# Side-chain swaps in an antibody Fv against an anti-sigma factor antagonist

The target is an anti-sigma factor antagonist from Bacteroidota.

Target sequence: MKYELEEQDKYTIITLKQEKVDSSIAPDIKSKLVKMHAEGVGNLVIDLADVKYMDSSGLSALLVGNRLFTEDGGDFILCNISDHVMKLINISQLDKVLSIVQNKEEAVDLVYMNELEREFKKENPDGE

Starting Fv, with heavy chain (HC) and light chain (LC) each numbered sequentially: VH: QVQLVQSGAEVKKPGSSVKVSCKASGGTFSKFIISWVRQAPGQGLEWMGSIDLLKGETNYAQKFQGRVTITADESTSTAYMELSSLRSEDTAVYYCARLLVLVPYHWGQGTLVTVSS VL: DIQMTQSPSSVSASVGDRVTITCRASQGIRSYLNWYQQKPGKAPKLLIYAASNLLSGVPSRFSGSGSGTDFTLTISSLQPEDFATYYCQQFYSGYTFGQGTKVEIK

A model of the two together, with the target as the first chain:
Amino acid sequence: MKYELEEQDKYTIITLKQEKVDSSIAPDIKSKLVKMHAEGVGNLVIDLADVKYMDSSGLSALLVGNRLFTEDGGDFILCNISDHVMKLINISQLDKVLSIVQNKEEAVDLVYMNELEREFKKENPDGE
Amino acid sequence: QVQLVQSGAEVKKPGSSVKVSCKASGGTFSKFIISWVRQAPGQGLEWMGSIDLLKGETNYAQKFQGRVTITADESTSTAYMELSSLRSEDTAVYYCARLLVLVPYHWGQGTLVTVSS
Amino acid sequence: DIQMTQSPSSVSASVGDRVTITCRASQGIRSYLNWYQQKPGKAPKLLIYAASNLLSGVPSRFSGSGSGTDFTLTISSLQPEDFATYYCQQFYSGYTFGQGTKVEIK
């Protein structure tokens, strides 16, 4: 599986360098996500800009990642999703489960804004 | 990308009501928080209220409590703001904005409502 | 309600100038303050959130500082596209905007 990493203090971005995300690489993606979480990555952004095709195996791998990161109170954010992959997410009714933004810039803004919300809730437990 | 497109300008008489629409495209509308903000001519910005679609909750600024109603239709991805008992001082541009978490991030183009006798 | 007071009401400046706008809250709001730019006939545009965080895609000549009651927006070197009205807005309790600061060409 081909990918690029950008590691920052508050987040990591993994860019999948795969045109197809199907059963041939889904186990590798799942293994990588588990490894990154075990190594202490708290907030993860998945850049899908190069991904043109995905099947249910690929979505299952992303759901594993979503569960791993969000159950620990971290972020798991998808960005740069093609129309084809977005249709698959919608048909699977996963658009309400997964955190999806347009691009990397919005994803990074969301990581920081989610941290802001966590601080806000600590200071304003009855607040909006 | 999230885009918000509002309904067109309206001219209203005092005592009537206006309902402004805000149609969203992109994103997952059922998770949105939509705020309404107005701006009278030559004046600053004034928050009116919001709807949290995920929680099904509305919040209104005290000044507008009882006159404003904010609703949404998820089947059309459209939020609405209705202001009743209009007065001349309600003449303003009305904006919708989608919050990213706690912060207005995406804005509609604005809707001019003119209240004149 | 938390009152937000901006100063100055307007500033006349030349391209390349450093411009500083202040915003004061009537009570402590920690860092829960945003800055917006608005051009005539356009919706406000978010520049800075939570006092000092520059939104992605906003030029680095914009910066914000402050906490508690006193906040500052700085444009380090004014550009032609920066002539606009700027608003602060608190989100600590409800939402309240300052009255605006108009930045005009000298």

Every structure and binding outcome described here is a computational prediction, not a measurement.

## 1. HC V101T and LC L55N

With HC V101T in CDR-H3 and LC L55N in CDR-L2, predicted binding is much weaker. Originally, HC V101 rests against target M113 and E117, and LC L55 against target D109. The mutant cannot be placed reliably on the target. Both swaps make a nonpolar side chain polar, which may spoil close packing, but their effects cannot be separated. The starting design remains the current lead.

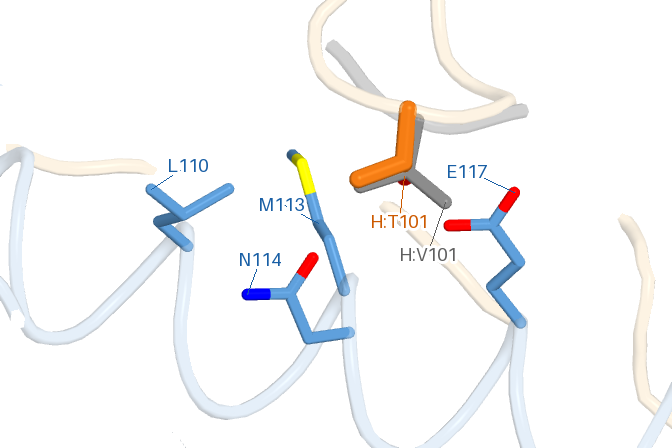
HC V101T near target M113 and E117, with the old side chain in gray, the new one in orange and target residues in blue. Only one of the repeated predictions is pictured each time, with dashes for its possible hydrogen bonds; only those that persist from model to model count as bonds in the text.

## 2. LC Y32W

LC Y32W, in CDR-L1, is predicted to be tolerated, with no clear gain. The tyrosine lies against target L116 and F120 and hydrogen-bonds to E123. Tryptophan preserves these interactions and spreads onto E119 and E123, so either ring appears to fit. The current lead keeps tyrosine.

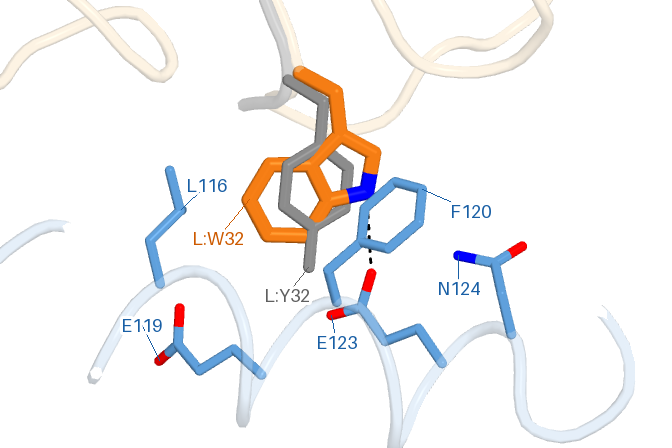
LC Y32W beside target L116, E119, F120 and E123.

## 3. HC L100M

The CDR-H3 swap HC L100M is computed to be favorable. Leucine contacts target D109, L110 and M113, and the longer, more flexible methionine also reaches E106. HC R98 loses its salt bridge to target E106, but the wider coverage of the helix seems to outweigh that loss. This mutant becomes the current lead.

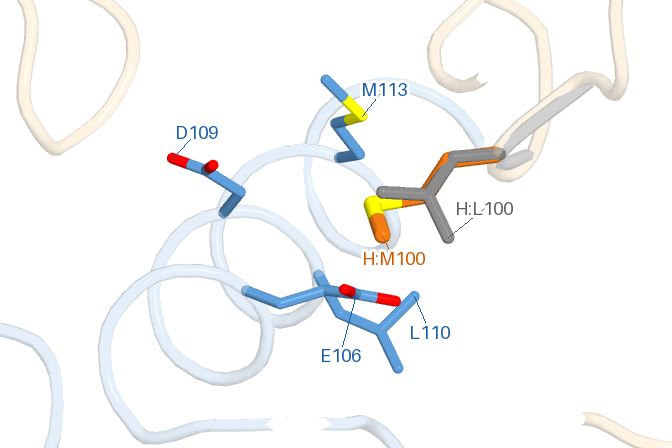
HC L100M beside target E106, D109, L110 and M113.

## 4. LC Y32W with HC M100 in place

On the new background, LC Y32W is again predicted to be harmless, leaving the outcome about level. As before, tryptophan retains the contacts with target L116 and F120 and the hydrogen bond to E123, while covering E119 and E123. The extra surface brings no evident benefit, and the swap is not kept.

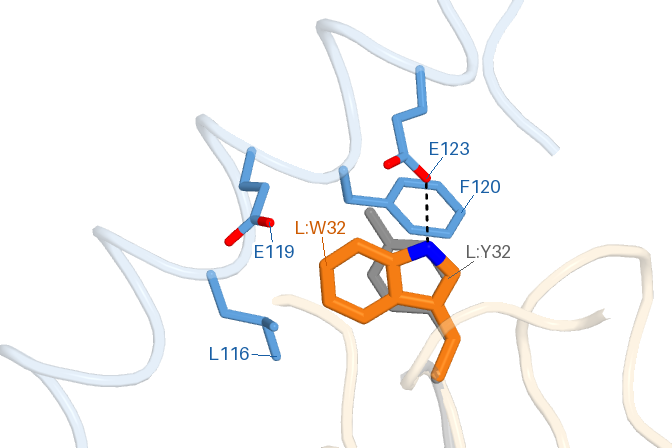
LC Y32W with target L116, E119, F120 and E123.

## 5. LC Y32L

LC Y32L is predicted to be severely damaging. Leucine still touches target L116 and F120, but it cannot hydrogen-bond to E123, and neighboring LC R30 stops packing against that glutamate. Since tyrosine and tryptophan both serve here, the position probably needs a broad ring with a hydrogen-bond donor. LC Y32 stays.

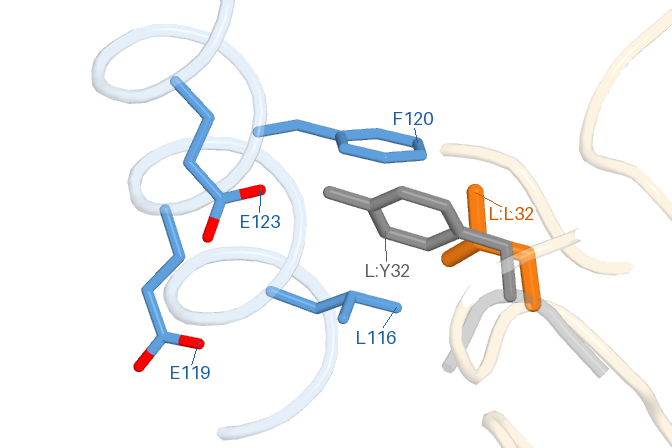
LC Y32L near target L116, F120 and E123.

## 6. LC N53R

Predicted binding is stronger with LC N53R in CDR-L2. Asparagine has no persistent contact with the target, whereas arginine reaches the backbone of target Y112 and donates a hydrogen bond. Its length probably explains the gain, and its positive charge may suit this acidic helix. The swap joins HC L100M in the current lead.

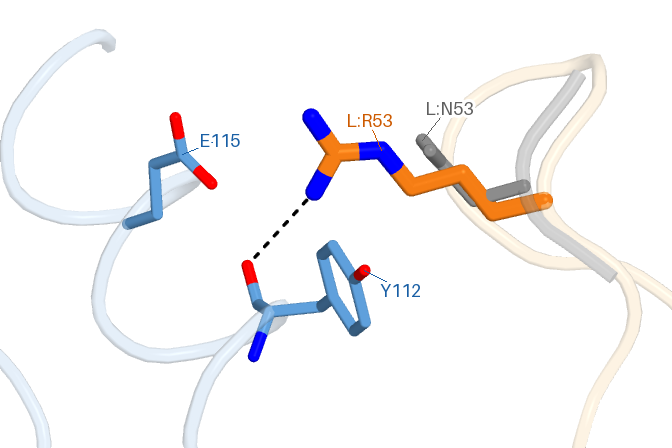
LC N53R near target Y112 and E115.

## 7. HC K31W

HC K31W, in CDR-H1, is computed to be strongly unfavorable. Lysine lies along target K96 and hydrogen-bonds to the backbone of D95 and L98. Tryptophan keeps only the K96 contact. A flexible chain ending in an amine can reach backbone carbonyls in a way that a rigid ring apparently cannot. The current lead retains lysine.

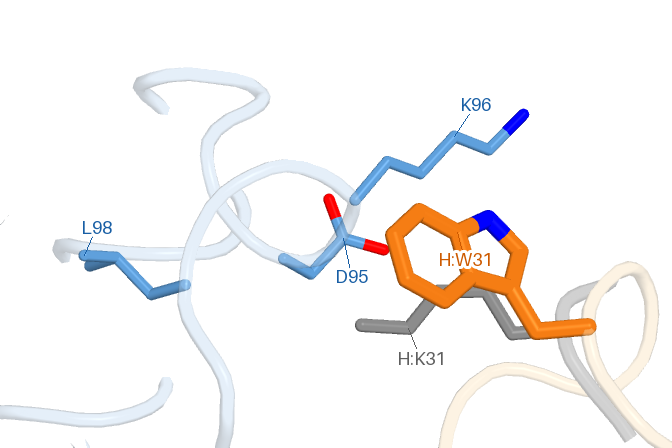
HC K31W beside target D95, K96 and L98.

## 8. HC Y105K

Predicted binding is weaker with HC Y105K in CDR-H3. Tyrosine covers target E106, D109 and M113 and hydrogen-bonds to D109. Lysine forms salt bridges with E106 and D109 but gives up M113, and LC S56 loses its hydrogen bond to the backbone of target E105. Matching the local charge seems not to compensate for removing the ring, and the swap is dropped.

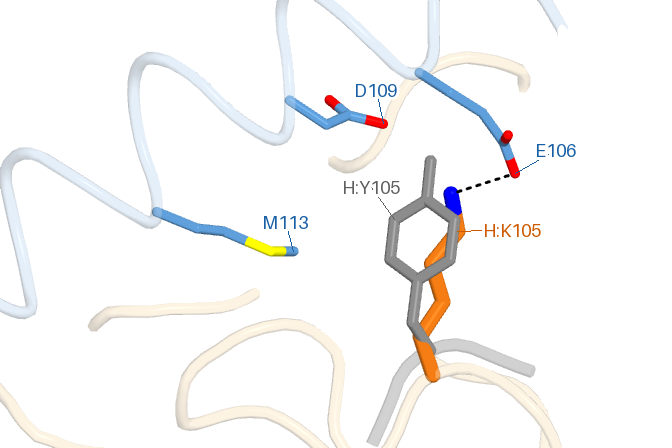
HC Y105K beside target E106, D109 and M113.

## 9. HC L102Y

HC L102Y, in CDR-H3, is predicted to be tolerated without improving the design. Both side chains sit against target E117 and F120, so the ring finds no new partner. Elsewhere, contacts lapse between HC T28 and target D95 and between HC M100 and target D109, at no apparent net cost. The current lead keeps leucine.

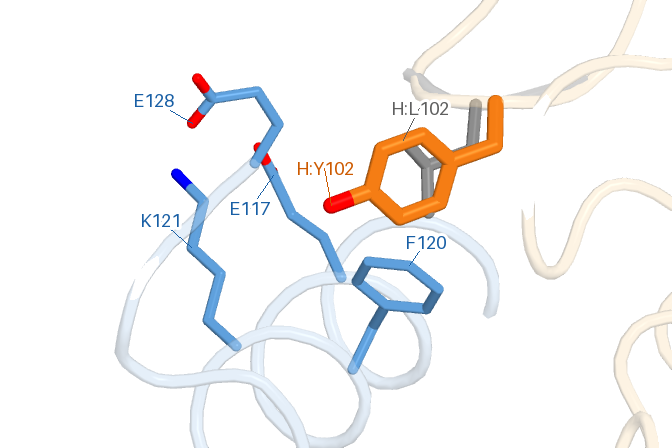
HC L102Y near target E117 and F120.

## 10. HC Y105E

HC Y105E is predicted to be very harmful. The tyrosine's contacts with target E106, D109 and M113 give way to a model with no dependable binding orientation. Glutamate removes the ring and would bring negative charge next to two acidic residues. Repulsion could explain why it fares worse than lysine. HC Y105 stays.

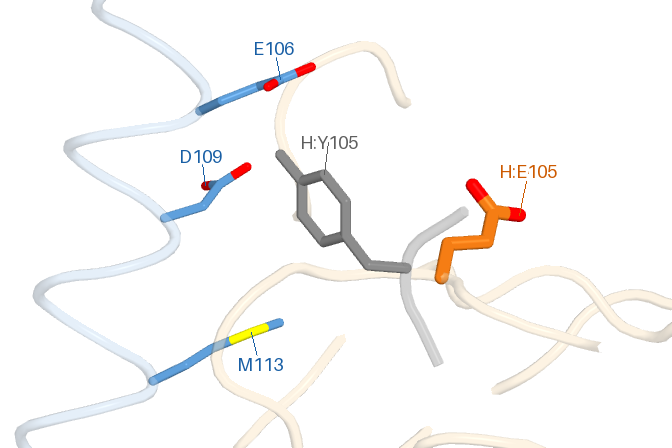
HC Y105E with target E106, D109 and M113.

## 11. HC S30N and LC Y49E

Combining HC S30N in CDR-H1 with the framework swap LC Y49E makes predicted binding far weaker. In the current lead, HC S30 only grazes target K96, while LC Y49 rests on target Y112 and M113. The mutant yields no trustworthy arrangement of the complex. Replacing an aromatic contact with a carboxylate on an acidic helix is the likelier cause, although neither swap is tested alone. Neither is kept.

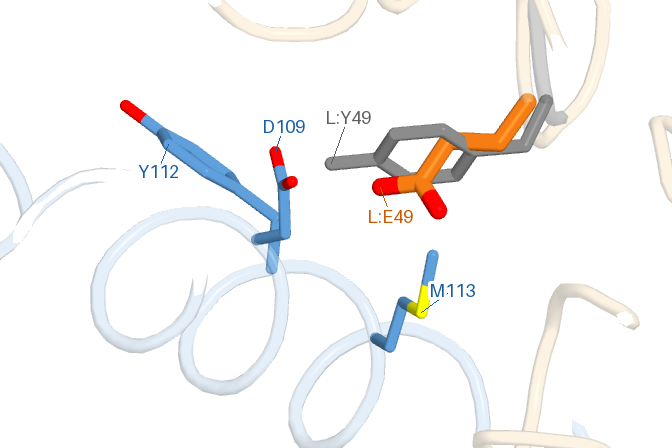
LC Y49E near target D109, Y112 and M113, with the mutant laid onto the earlier design's pose.

## 12. LC A50R and LC Y92N

Together, LC A50R in CDR-L2 and LC Y92N in CDR-L3 are predicted to be advantageous. LC A50 contacts target L116, and arginine extends that contact to E119, where its charge may help even though no salt bridge is seen. LC Y92 brushes target F120 and N124, while asparagine brushes only F120. The added reach of arginine is a plausible explanation, but the gain belongs to the pair. Both swaps enter the current lead.

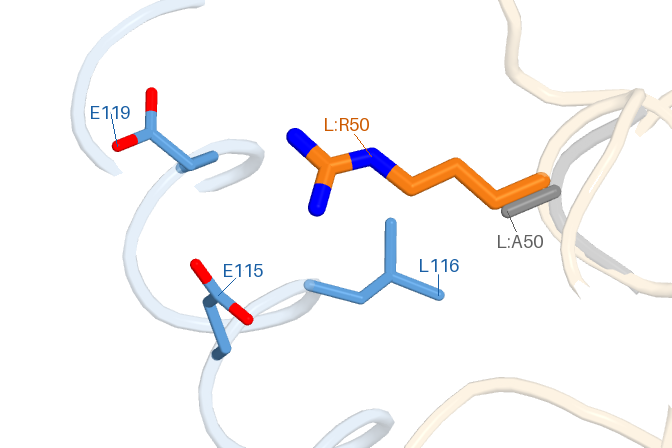
LC A50R beside target E115, L116 and E119.

## 13. HC Y105M and LC F91Y

The pairing of HC Y105M with the CDR-L3 swap LC F91Y is computed to be highly unfavorable. Methionine keeps target M113 but loses the tyrosine's contacts with E106 and D109, including the hydrogen bond. HC M100 also loses touch with target D109. LC Y91 contacts target L116 as phenylalanine does, and LC Y32 gains a hydrogen bond to the backbone of target F120. The other HC 105 mutants point to methionine as the problem, though LC F91Y may contribute. The current lead is unchanged.

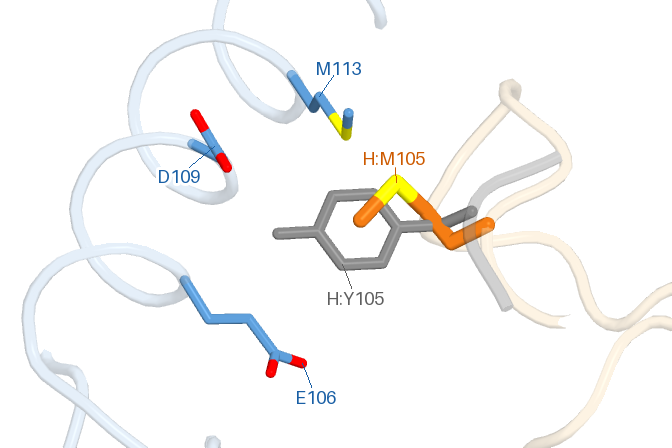
HC Y105M beside target E106, D109 and M113.

## 14. HC M100L

The reversion HC M100L is predicted to be harmful. Leucine holds target D109, L110 and M113 but no longer reaches E106, and HC R98 regains its salt bridge to that residue. This mirrors mutant 3 and supports the inference that methionine's fit is worth more than the salt bridge. HC M100 is retained.

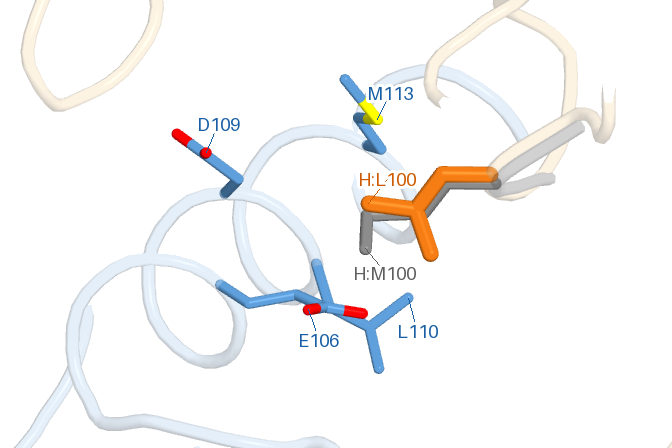
HC M100L beside target E106, D109, L110 and M113.

## The best design and what the target favors

The best design is mutant 12, which carries HC L100M and LC A50R, N53R and Y92N. Its predicted binding is much stronger than that of the starting Fv, and its interface is modelled with confidence.

Final sequence: VH: QVQLVQSGAEVKKPGSSVKVSCKASGGTFSKFIISWVRQAPGQGLEWMGSIDLLKGETNYAQKFQGRVTITADESTSTAYMELSSLRSEDTAVYYCARLMVLVPYHWGQGTLVTVSS VL: DIQMTQSPSSVSASVGDRVTITCRASQGIRSYLNWYQQKPGKAPKLLIYRASRLLSGVPSRFSGSGSGTDFTLTISSLQPEDFATYYCQQFNSGYTFGQGTKVEIK

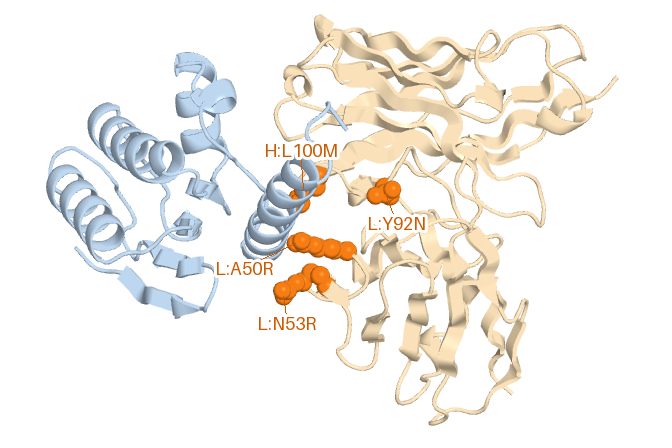
The final complex, with the target in pale blue, the binder in pale orange and side chains that differ from the start as orange spheres.

The predictions favor a binder that covers the nonpolar patches of the acidic target helix from E105 to E123 while meeting its polar groups. Around target E106, D109 and M113, they prefer methionine at HC 100 and tyrosine at HC 105. At target L116, F120 and E123, LC 32 needs a ring that can donate a hydrogen bond, either tyrosine or tryptophan. HC 102 accepts leucine or tyrosine. Away from this helix, lysine at HC 31 suits the backbone of target D95 and L98.

Arginine is favored at LC 53, which lies against target Y112 in the final model, and at LC 50, although the latter is assessed only alongside LC Y92N. Positive charge appears useful where it adds a contact, but not where it displaces the HC 105 ring.

The predictions argue against lysine or glutamate at HC 105, leucine at LC 32 and tryptophan at HC 31. Paired swaps also suggest, less firmly, avoiding methionine at HC 105, glutamate at LC 49 and polar replacements for HC V101 and LC L55.